Side-chain edits in a minibinder against a Myxococcota redoxin domain-containing protein

The site on this redoxin domain-containing protein from Myxococcota poses a mixed chemical problem. A helical stretch rich in valine and alanine offers a nonpolar surface, but basic, acidic and polar side chains lie along and around it. A binder has to cover that surface while accommodating the nearby charges. All structures and outcomes here come from computation, and none has been measured in an experiment.

Target sequence: MSPDVQLDSTAGRRIRLSDHRGQVLVLFYEAKGHNQTNEGLKSECAKLVEQGALGGRFDVLGVADLKGLGFGPVKAVVKRAVTAVAKGYGVSIAMDFTGALQDRLGLEGGTSTVAVLDPSGELVFQRSGALDAHDIERFYTIVGGCLGRPDFALPTAA

Starting design, a 69-residue minibinder: DDKKTIEAYLSILEFYIDQFTYFRERIRRNPDDKKIQKRAREFIEYFDKEFVEALYKLFKELKKELKDQ

Computed backbone of the complex, before any changes:
Amino acid sequence: MSPDVQLDSTAGRRIRLSDHRGQVLVLFYEAKGHNQTNEGLKSECAKLVEQGALGGRFDVLGVADLKGLGFGPVKAVVKRAVTAVAKGYGVSIAMDFTGALQDRLGLEGGTSTVAVLDPSGELVFQRSGALDAHDIERFYTIVGGCLGRPDFALPTAA
Amino acid sequence: DDKKTIEAYLSILEFYIDQFTYFRERIRRNPDDKKIQKRAREFIEYFDKEFVEALYKLFKELKKELKDQ
């Protein structure tokens, strides 16, 4: 059984989960109305990727939870909407119209879910909703462990 | 069906309104950030175009539903 998932992205290329093997991958799996729930953490993770300090060992993937919206003329309008938002954030967003990523990883849909995959592709962290200080501490601990950096911490926002 | 499609377009319009509000606030809160200013203003430009198109499609589907009753 293949564990791989392929999703179209707003950049026009397909995203394969298996392409991130060898990296710590942070997933932001977000349904309509939830794309701002963990904005602070998303921003900090994006800064780490942009700065390049982790040498490609750490990456972030935003995934839109669009389950049930991949039908008829609706799909094209949804794709344009998500693409406009992606451009507004300056990122590329993967689009899950079928719930394939939910099913593969056991993620909660219809909300904001933060997940971490280790370099072997194993799910090592999952939390839905707004992460509290304890959740964020666990997130840092787990990501640091995967990177071999036990004192890993994201930059403190000013 | 027509009801599912109408519900989807309503959901899309709600999403656009939420994102429009968000990016307007980003512009206001970050007056000196050139990346935020550029990206947020580009979204607002796309919003004008995409919102009108989505609203027109919703009206088209609603007229079909009323006619079929």

The binder presents two helices. On the first, K4, A8, Y9 and I12 cover target F71, V74, V77 and V78, while F15, Y16, Q19, Y22 and F23 continue along target A81, V85 and Y89 and reach the polar region around target K32, N35 and E39. On the second, binder R39, F43 and Y46 meet the target between A84 and G90, and binder E50 and E53 form salt bridges with target R80. Each variant is made from the working design, the best so far, and compared with it. Edits always refer to binder positions.

(1) Against the target, F to L at position 23 makes for a worse predicted binder. In the first helix, F23 lies against target G88 and Y89, where a flat ring suits the surface left open by a glycine. Leucine may cover it less well, but the variant cannot be placed reliably on the target, so its contacts are unknown. F23 stays.

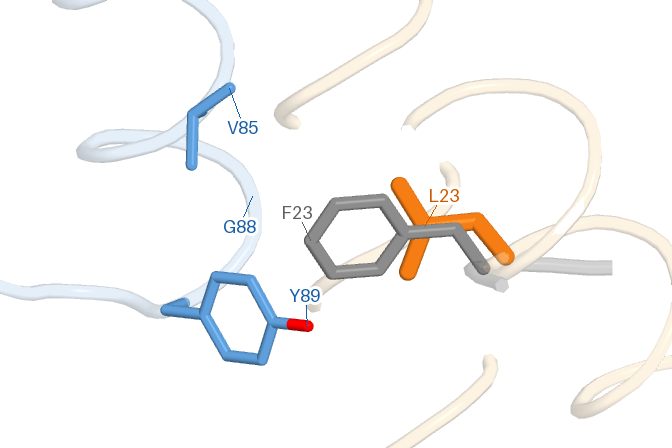
F to L at position 23 beside target V85, G88 and Y89, with the old side chain gray, the new one orange and target residues blue. The close-ups each come from a single predicted structure, whose polar contacts are dashed; the discussion ignores those that don't recur across predictions.

(2) With E to M at position 53, the binder is predicted to hold the target more firmly. This second-helix glutamate forms a salt bridge with target R80, whereas methionine makes no lasting contact. Elsewhere, binder R39 gains contact with target Y89. The bridge may be dispensable because binder E50 also pairs with that arginine, though this does not explain an improvement. M53 enters the working design.

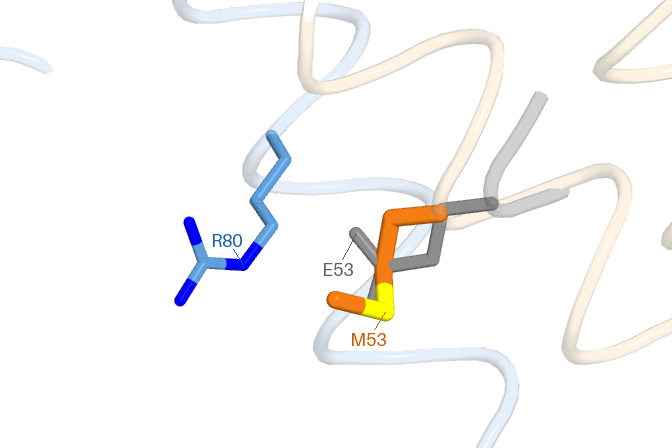
E to M at position 53, with target R80.

(3) Predicted binding strength for the variant with R to N at position 39 seems higher than for the working design. From the second helix, both side chains touch target G88, Y89 and G90, while binder F15 loses contact with target A81. Asparagine may gain by covering the same patch without a long, flexible, charged chain, but the contacts do not establish this. N39 is carried forward.

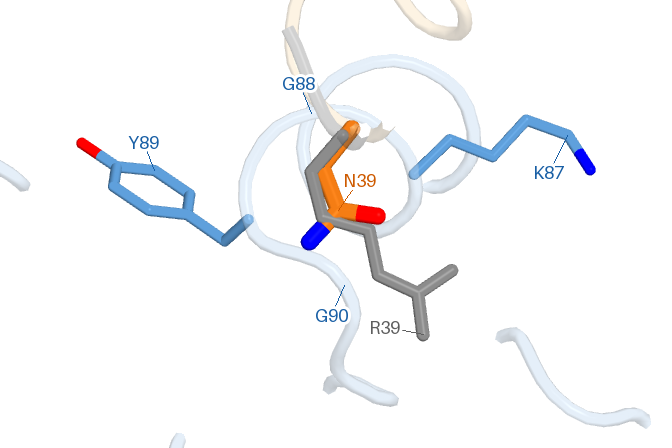
R to N at position 39, with target K87, G88, Y89 and G90.

(4) Taken on its own, D to G at position 48 appears to disfavor predicted binding. Neither residue engages the target. Binder F15 regains target A81, and binder N39 loses target G90. Glycine makes the backbone more flexible and may destabilize the second helix, an indirect cost. D48 is retained.

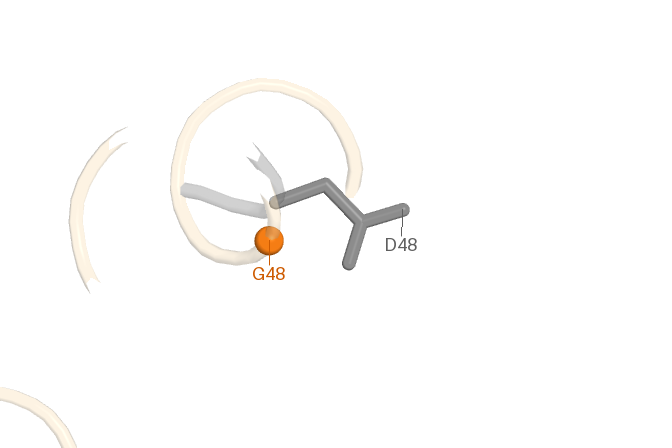
D to G at position 48, with no target residue close enough to be drawn.

(5) As far as predicted binding goes, K to E at position 4 together with A to G at position 8 is strongly detrimental. Early in the first helix, glutamate still touches target F71 as lysine does, but glycine only grazes target V74, which the alanine methyl group covers. Binder S11 also loses a hydrogen bond to target K32. Charge reversal and lost packing may both contribute, and neither edit is kept.

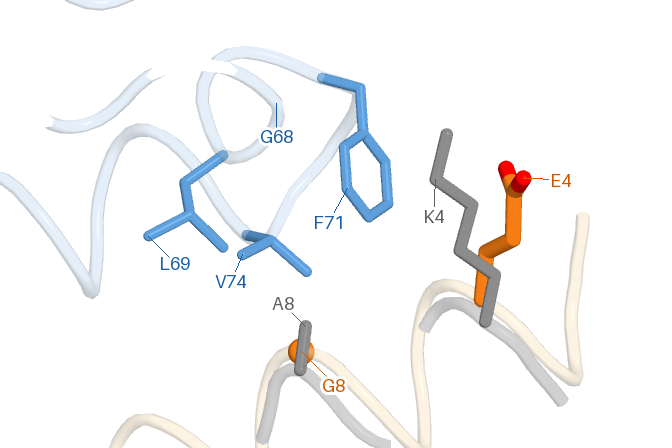
K to E at position 4 and A to G at position 8, with target G68, L69, F71 and V74.

(6) Against the target, Y to D at position 9 makes for a much worse predicted binder. Y9, in the first helix, rests on target V74 and V77. The variant has no dependable modelled placement, but a short, charged carboxylate is plausibly a poor substitute for a ring against valines. Y9 stays.

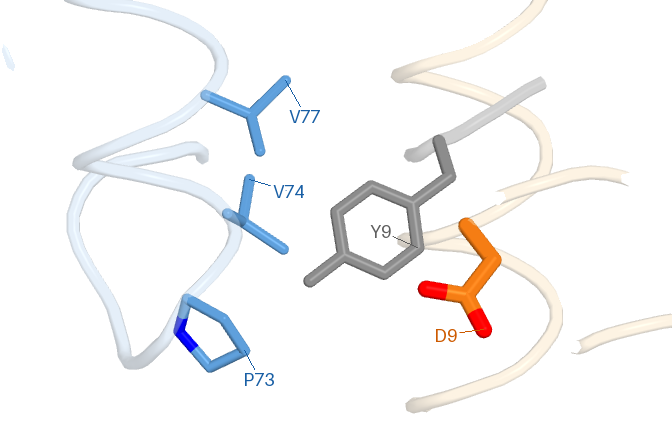
Y to D at position 9, with target P73, V74 and V77.

(7) With K to W at position 4, the binder is predicted to hold the target far less firmly. Lysine can lay its slender hydrocarbon chain against target F71 while leaving its charge in water. The bulky indole may not fit there, although the modelled complex is too uncertain to show this. K4 is retained.

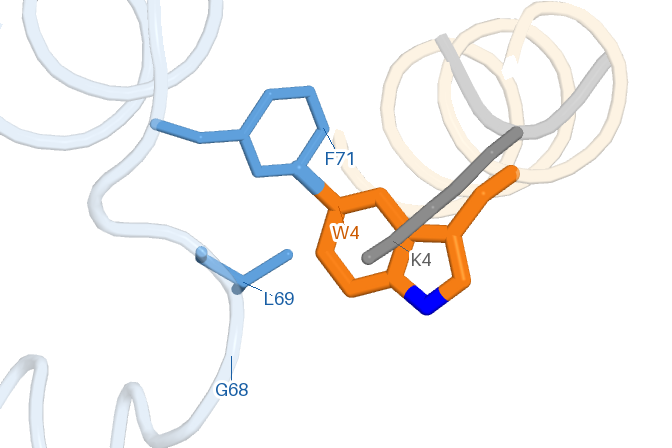
K to W at position 4, with target G68, L69 and F71.

(8) Predicted binding strength for the variant with A to G at position 8 alone seems lower than for the working design. Contact with target V74 again becomes marginal, and binder N39 loses target G90. The methyl group probably supplies both packing and helix stability. The decline is smaller than in variant 5, suggesting that E4 adds a cost there. A8 stays.

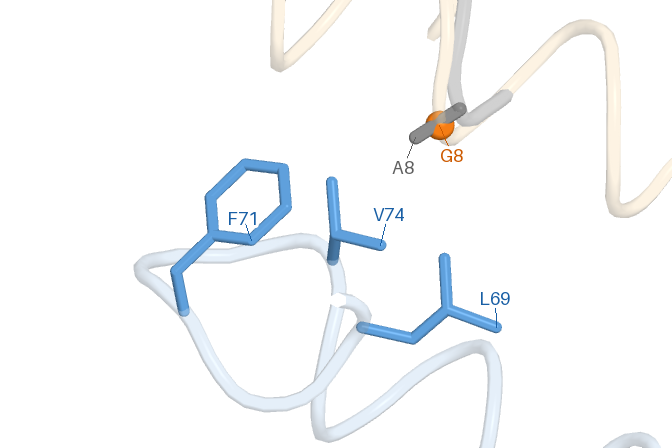
A to G at position 8, with target L69, F71 and V74.

(9) Taken together, L to I at position 10 and D to E at position 18 appear to favor predicted binding. Both lie in the first helix. Position 10 stays clear of the target, while the longer E18 just reaches target G33, and binder F15 recovers target A81. Glutamate generally suits a helix better than aspartate, but these small contact changes offer little explanation, and neither edit can be credited separately. Both join the working design.

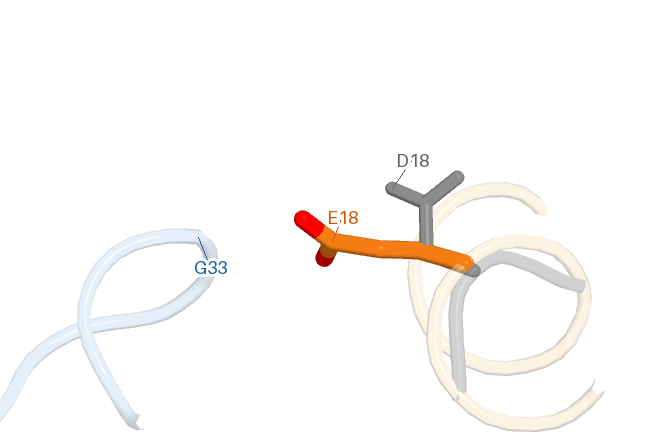
D to E at position 18, with target G33.

(10) As far as predicted binding goes, E to D at position 50 together with K to L at position 57 is strongly detrimental. In the second helix, D50 keeps the salt bridge with target R80, but L57 scarcely reaches target V77, which lysine contacts. Farther away, binder Y22 and R26 lose their hydrogen bond and salt bridge, respectively, with target E39. The shorter side chains may shift the binder's seating. Both edits are discarded.

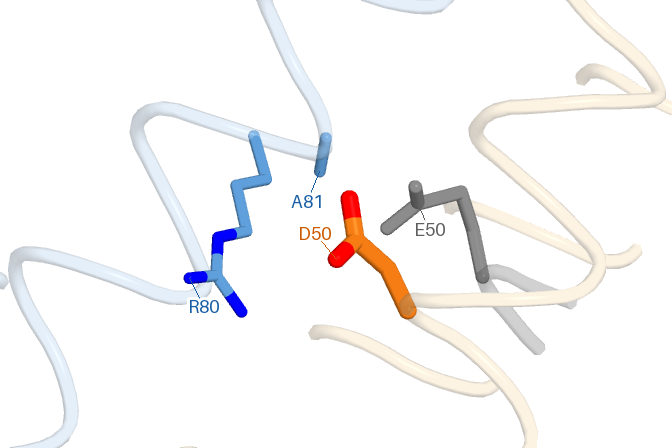
E to D at position 50, with target R80 and A81.

(11) Against the target, S to T at position 11 together with F to M at position 47 makes for a much worse predicted binder. Threonine, in the first helix, meets target K32 more fully than serine does. Position 47, in the second, has no persistent target contact with either residue, and binder E42 loses contact with target K87. These changes leave the size of the decline unexplained, and neither edit is kept.

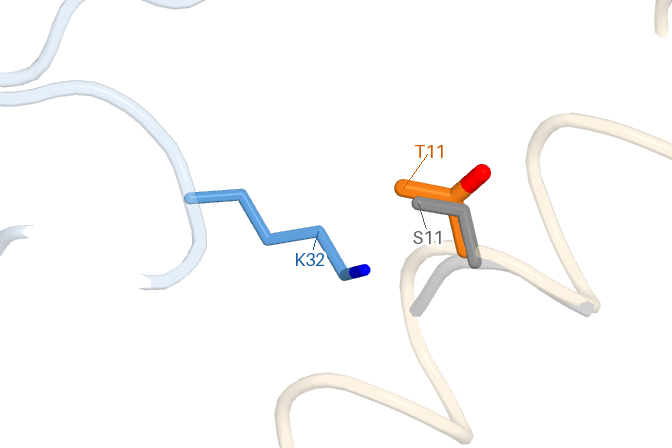
S to T at position 11, with target K32.

(12) With F to Y at position 51, the binder is predicted to hold the target far less firmly. Neither ring maintains contact with the target, and binder E42 again loses target K87. The added hydroxyl may disturb nonpolar packing between the binder's helices, though the interface contacts cannot confirm this. F51 stays.

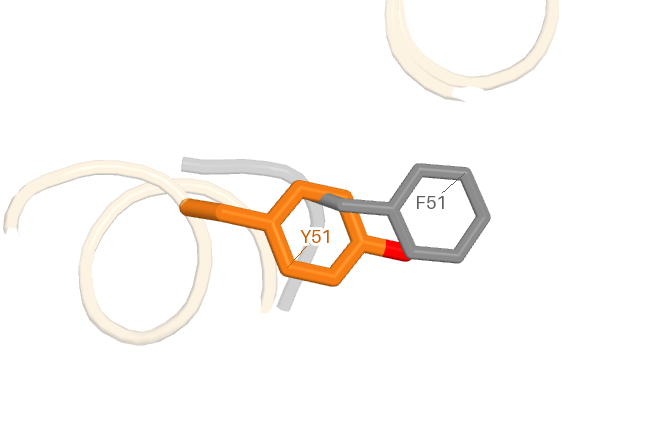
F to Y at position 51, with no target residue close enough to be drawn.

(13) Predicted binding strength for the variant with F to M at position 47 alone seems lower than for the working design. Methionine now touches target A84, but binder T5 loses target V74, Y16 loses its hydrogen bond to the backbone of target A81, and R26 loses its bridge to target E39. The phenylalanine may brace the helices from within. The steeper decline in variant 11 suggests an additional cost from T11. F47 is retained.

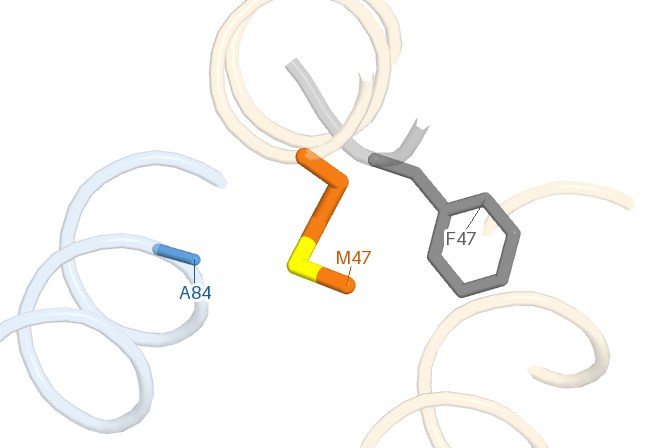
F to M at position 47, with target A84.

(14) Taken together, F to Y at position 43 and E to M at position 50 appear to strongly disfavor predicted binding. Y43 still covers target A84 and V85, but brings a hydroxyl to a nonpolar patch. M50 touches target R80 without a salt bridge, which may matter now that binder E53 is gone. Binder F15 also loses target A81, and E42 loses target K87. Either edit could be responsible, and both are dropped.

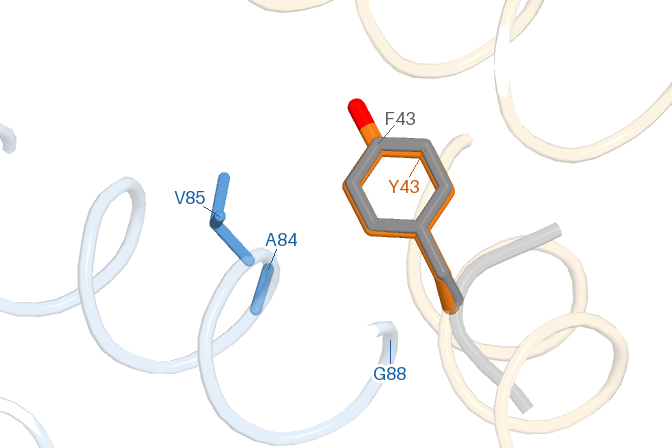
F to Y at position 43, with target A84, V85 and G88.

(15) As far as predicted binding goes, T to F at position 5 is strongly detrimental. Threonine, early in the first helix, touches target V74, and the ring adds target P73. Binder Y46 gains target R80, and F51 gains target V77 and R80. However, Y9 loses target V74 and V77, and Y16 loses its hydrogen bond to target A81. The larger residue seems to tilt the binder into a poorer fit. T5 stays.

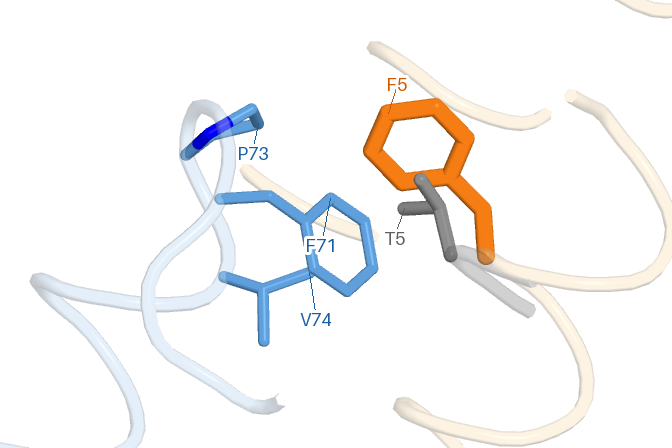
T to F at position 5, with target F71, P73 and V74.

(16) Against the target, A to M at position 8 together with Y to H at position 46 makes for a much worse predicted binder. In the working design, A8 meets target V74 and Y46 lies along target K87. Methionine may crowd the former, and histidine offers the latter less ring surface. No trustworthy bound arrangement emerges to test either idea, and neither edit is kept.

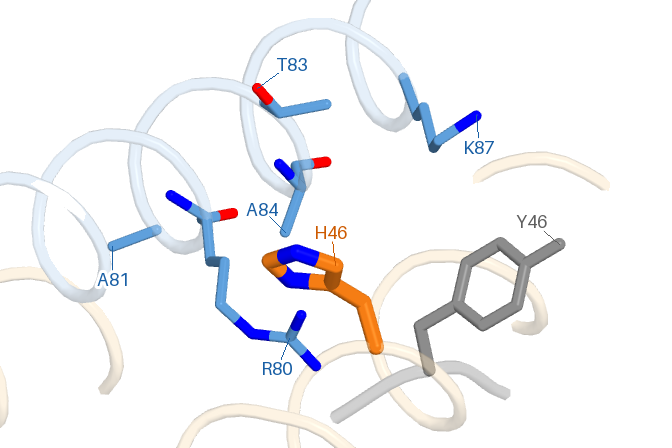
Y to H at position 46, with the variant laid onto the earlier design's pose beside target R80, A84 and K87.

(17) With Y to W at position 9 and S to Q at position 11, the binder is predicted to hold the target far less firmly. Tryptophan fails to keep the tyrosine's contacts with target V74 and V77. Binder Q11 engages target K32 and Y46 gains target R80, but T5, Y16 and Y22 lose interactions with target V74, A81 and E39, respectively. Position 9 may require a particular ring shape, though Q11 could share the blame. Both edits are discarded.

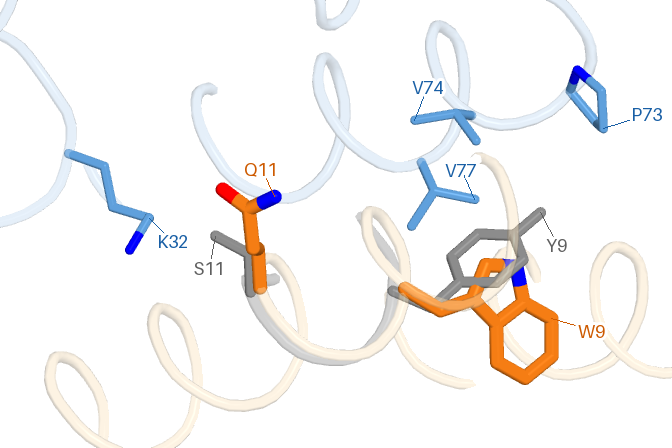
Y to W at position 9 and S to Q at position 11, with target K32, P73, V74 and V77.

(18) Predicted binding strength for the variant with A to F at position 8 seems far lower than for the working design. The ring extends beyond target V74 to V77 and V78, and binder R26 gains target Y89. Meanwhile, K4 loses target F71, and both T5 and Y9 lose target V74. Phenylalanine apparently displaces its neighbors. Together with the glycine and methionine variants, this suggests a space sized for a methyl group. A8 stays.

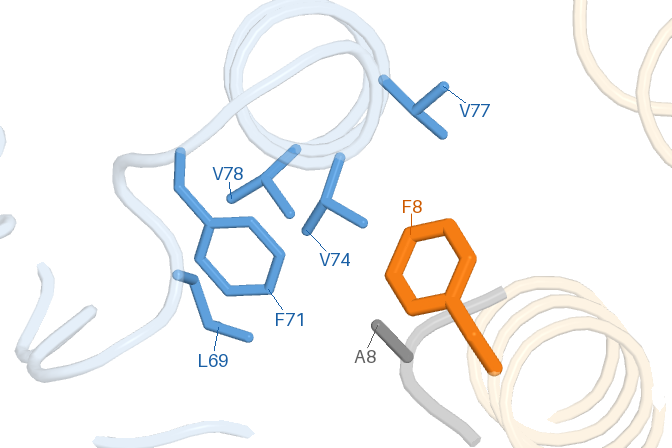
A to F at position 8, with target L69, F71, V74, V77 and V78.

(19) Taken together, F to E at position 15 and Y to L at position 16 appear to strongly disfavor predicted binding. Midway along the first helix, E15 still touches target K32 and hydrogen-bonds to the backbone of target G33, but abandons target A81 and V85. L16 cannot make the tyrosine's hydrogen bond and only brushes target A81. Binder A8 gains target F71, while T5, R26 and N39 lose target V74, E39 and Y89, respectively. Uncovering the nonpolar center probably outweighs the new bond. Neither edit is kept.

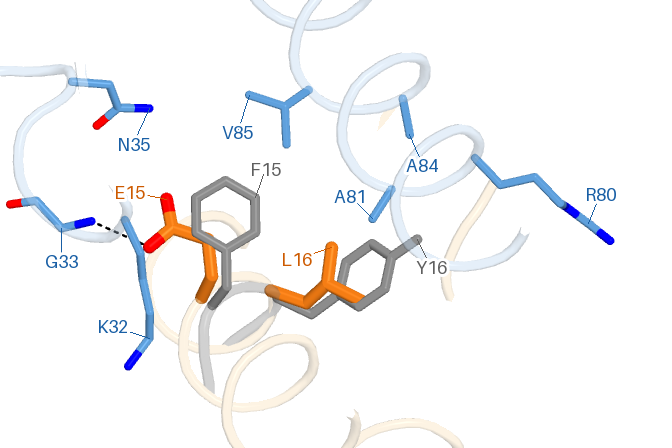
F to E at position 15 and Y to L at position 16, with target K32, G33, A81 and V85.

The best design overall is variant 9, which carries L to I at position 10, D to E at position 18, R to N at position 39 and E to M at position 53. It is predicted to bind far better than the starting design, and its interface is modelled with confidence.

Final design: DDKKTIEAYISILEFYIEQFTYFRERIRRNPDDKKIQKNAREFIEYFDKEFVMALYKLFKELKKELKDQ

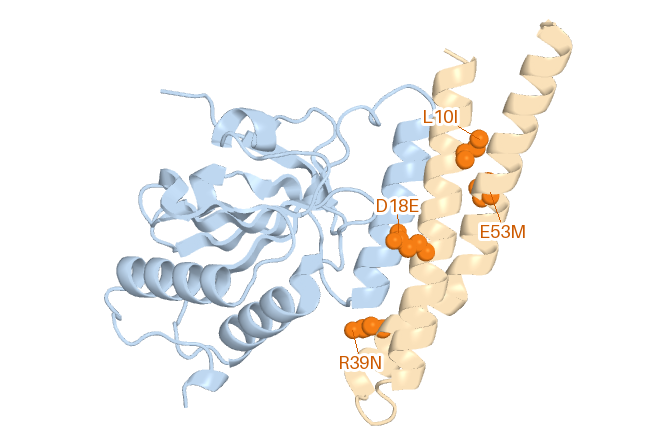
The whole final complex, with the target pale blue, the binder pale orange and the side chains that differ from the start as orange spheres.

For this target, the predictions favor a closely fitted nonpolar center. Near target F71, V74, V77 and V78, the binder is best served by slender K4, small T5 and A8, and aromatic Y9, alongside the untested I12. Rings at binder positions 15, 16, 23, 43 and 46 cover the target from A81 to Y89, although only position 23 is tested alone. Behind the interface, F47 and F51 are preferred to the replacements tried.

Around that center, the favored design hydrogen-bonds through Y16, Q19 and Y22 to target A81, N35 and E39, respectively. Binder E14 pairs with target K32, binder R26 with target E39, binder K35 with target E50, binder E42 with target K87, and binder E50 with target R80. The predictions prefer neutral N39 and M53 to the original charged residues, and I10 with E18 as a pair. They disfavor bulky rings at binder positions 4, 5 and 8, aspartate at 9, glycine at 8 or 48, and new contacts gained by displacing established ones.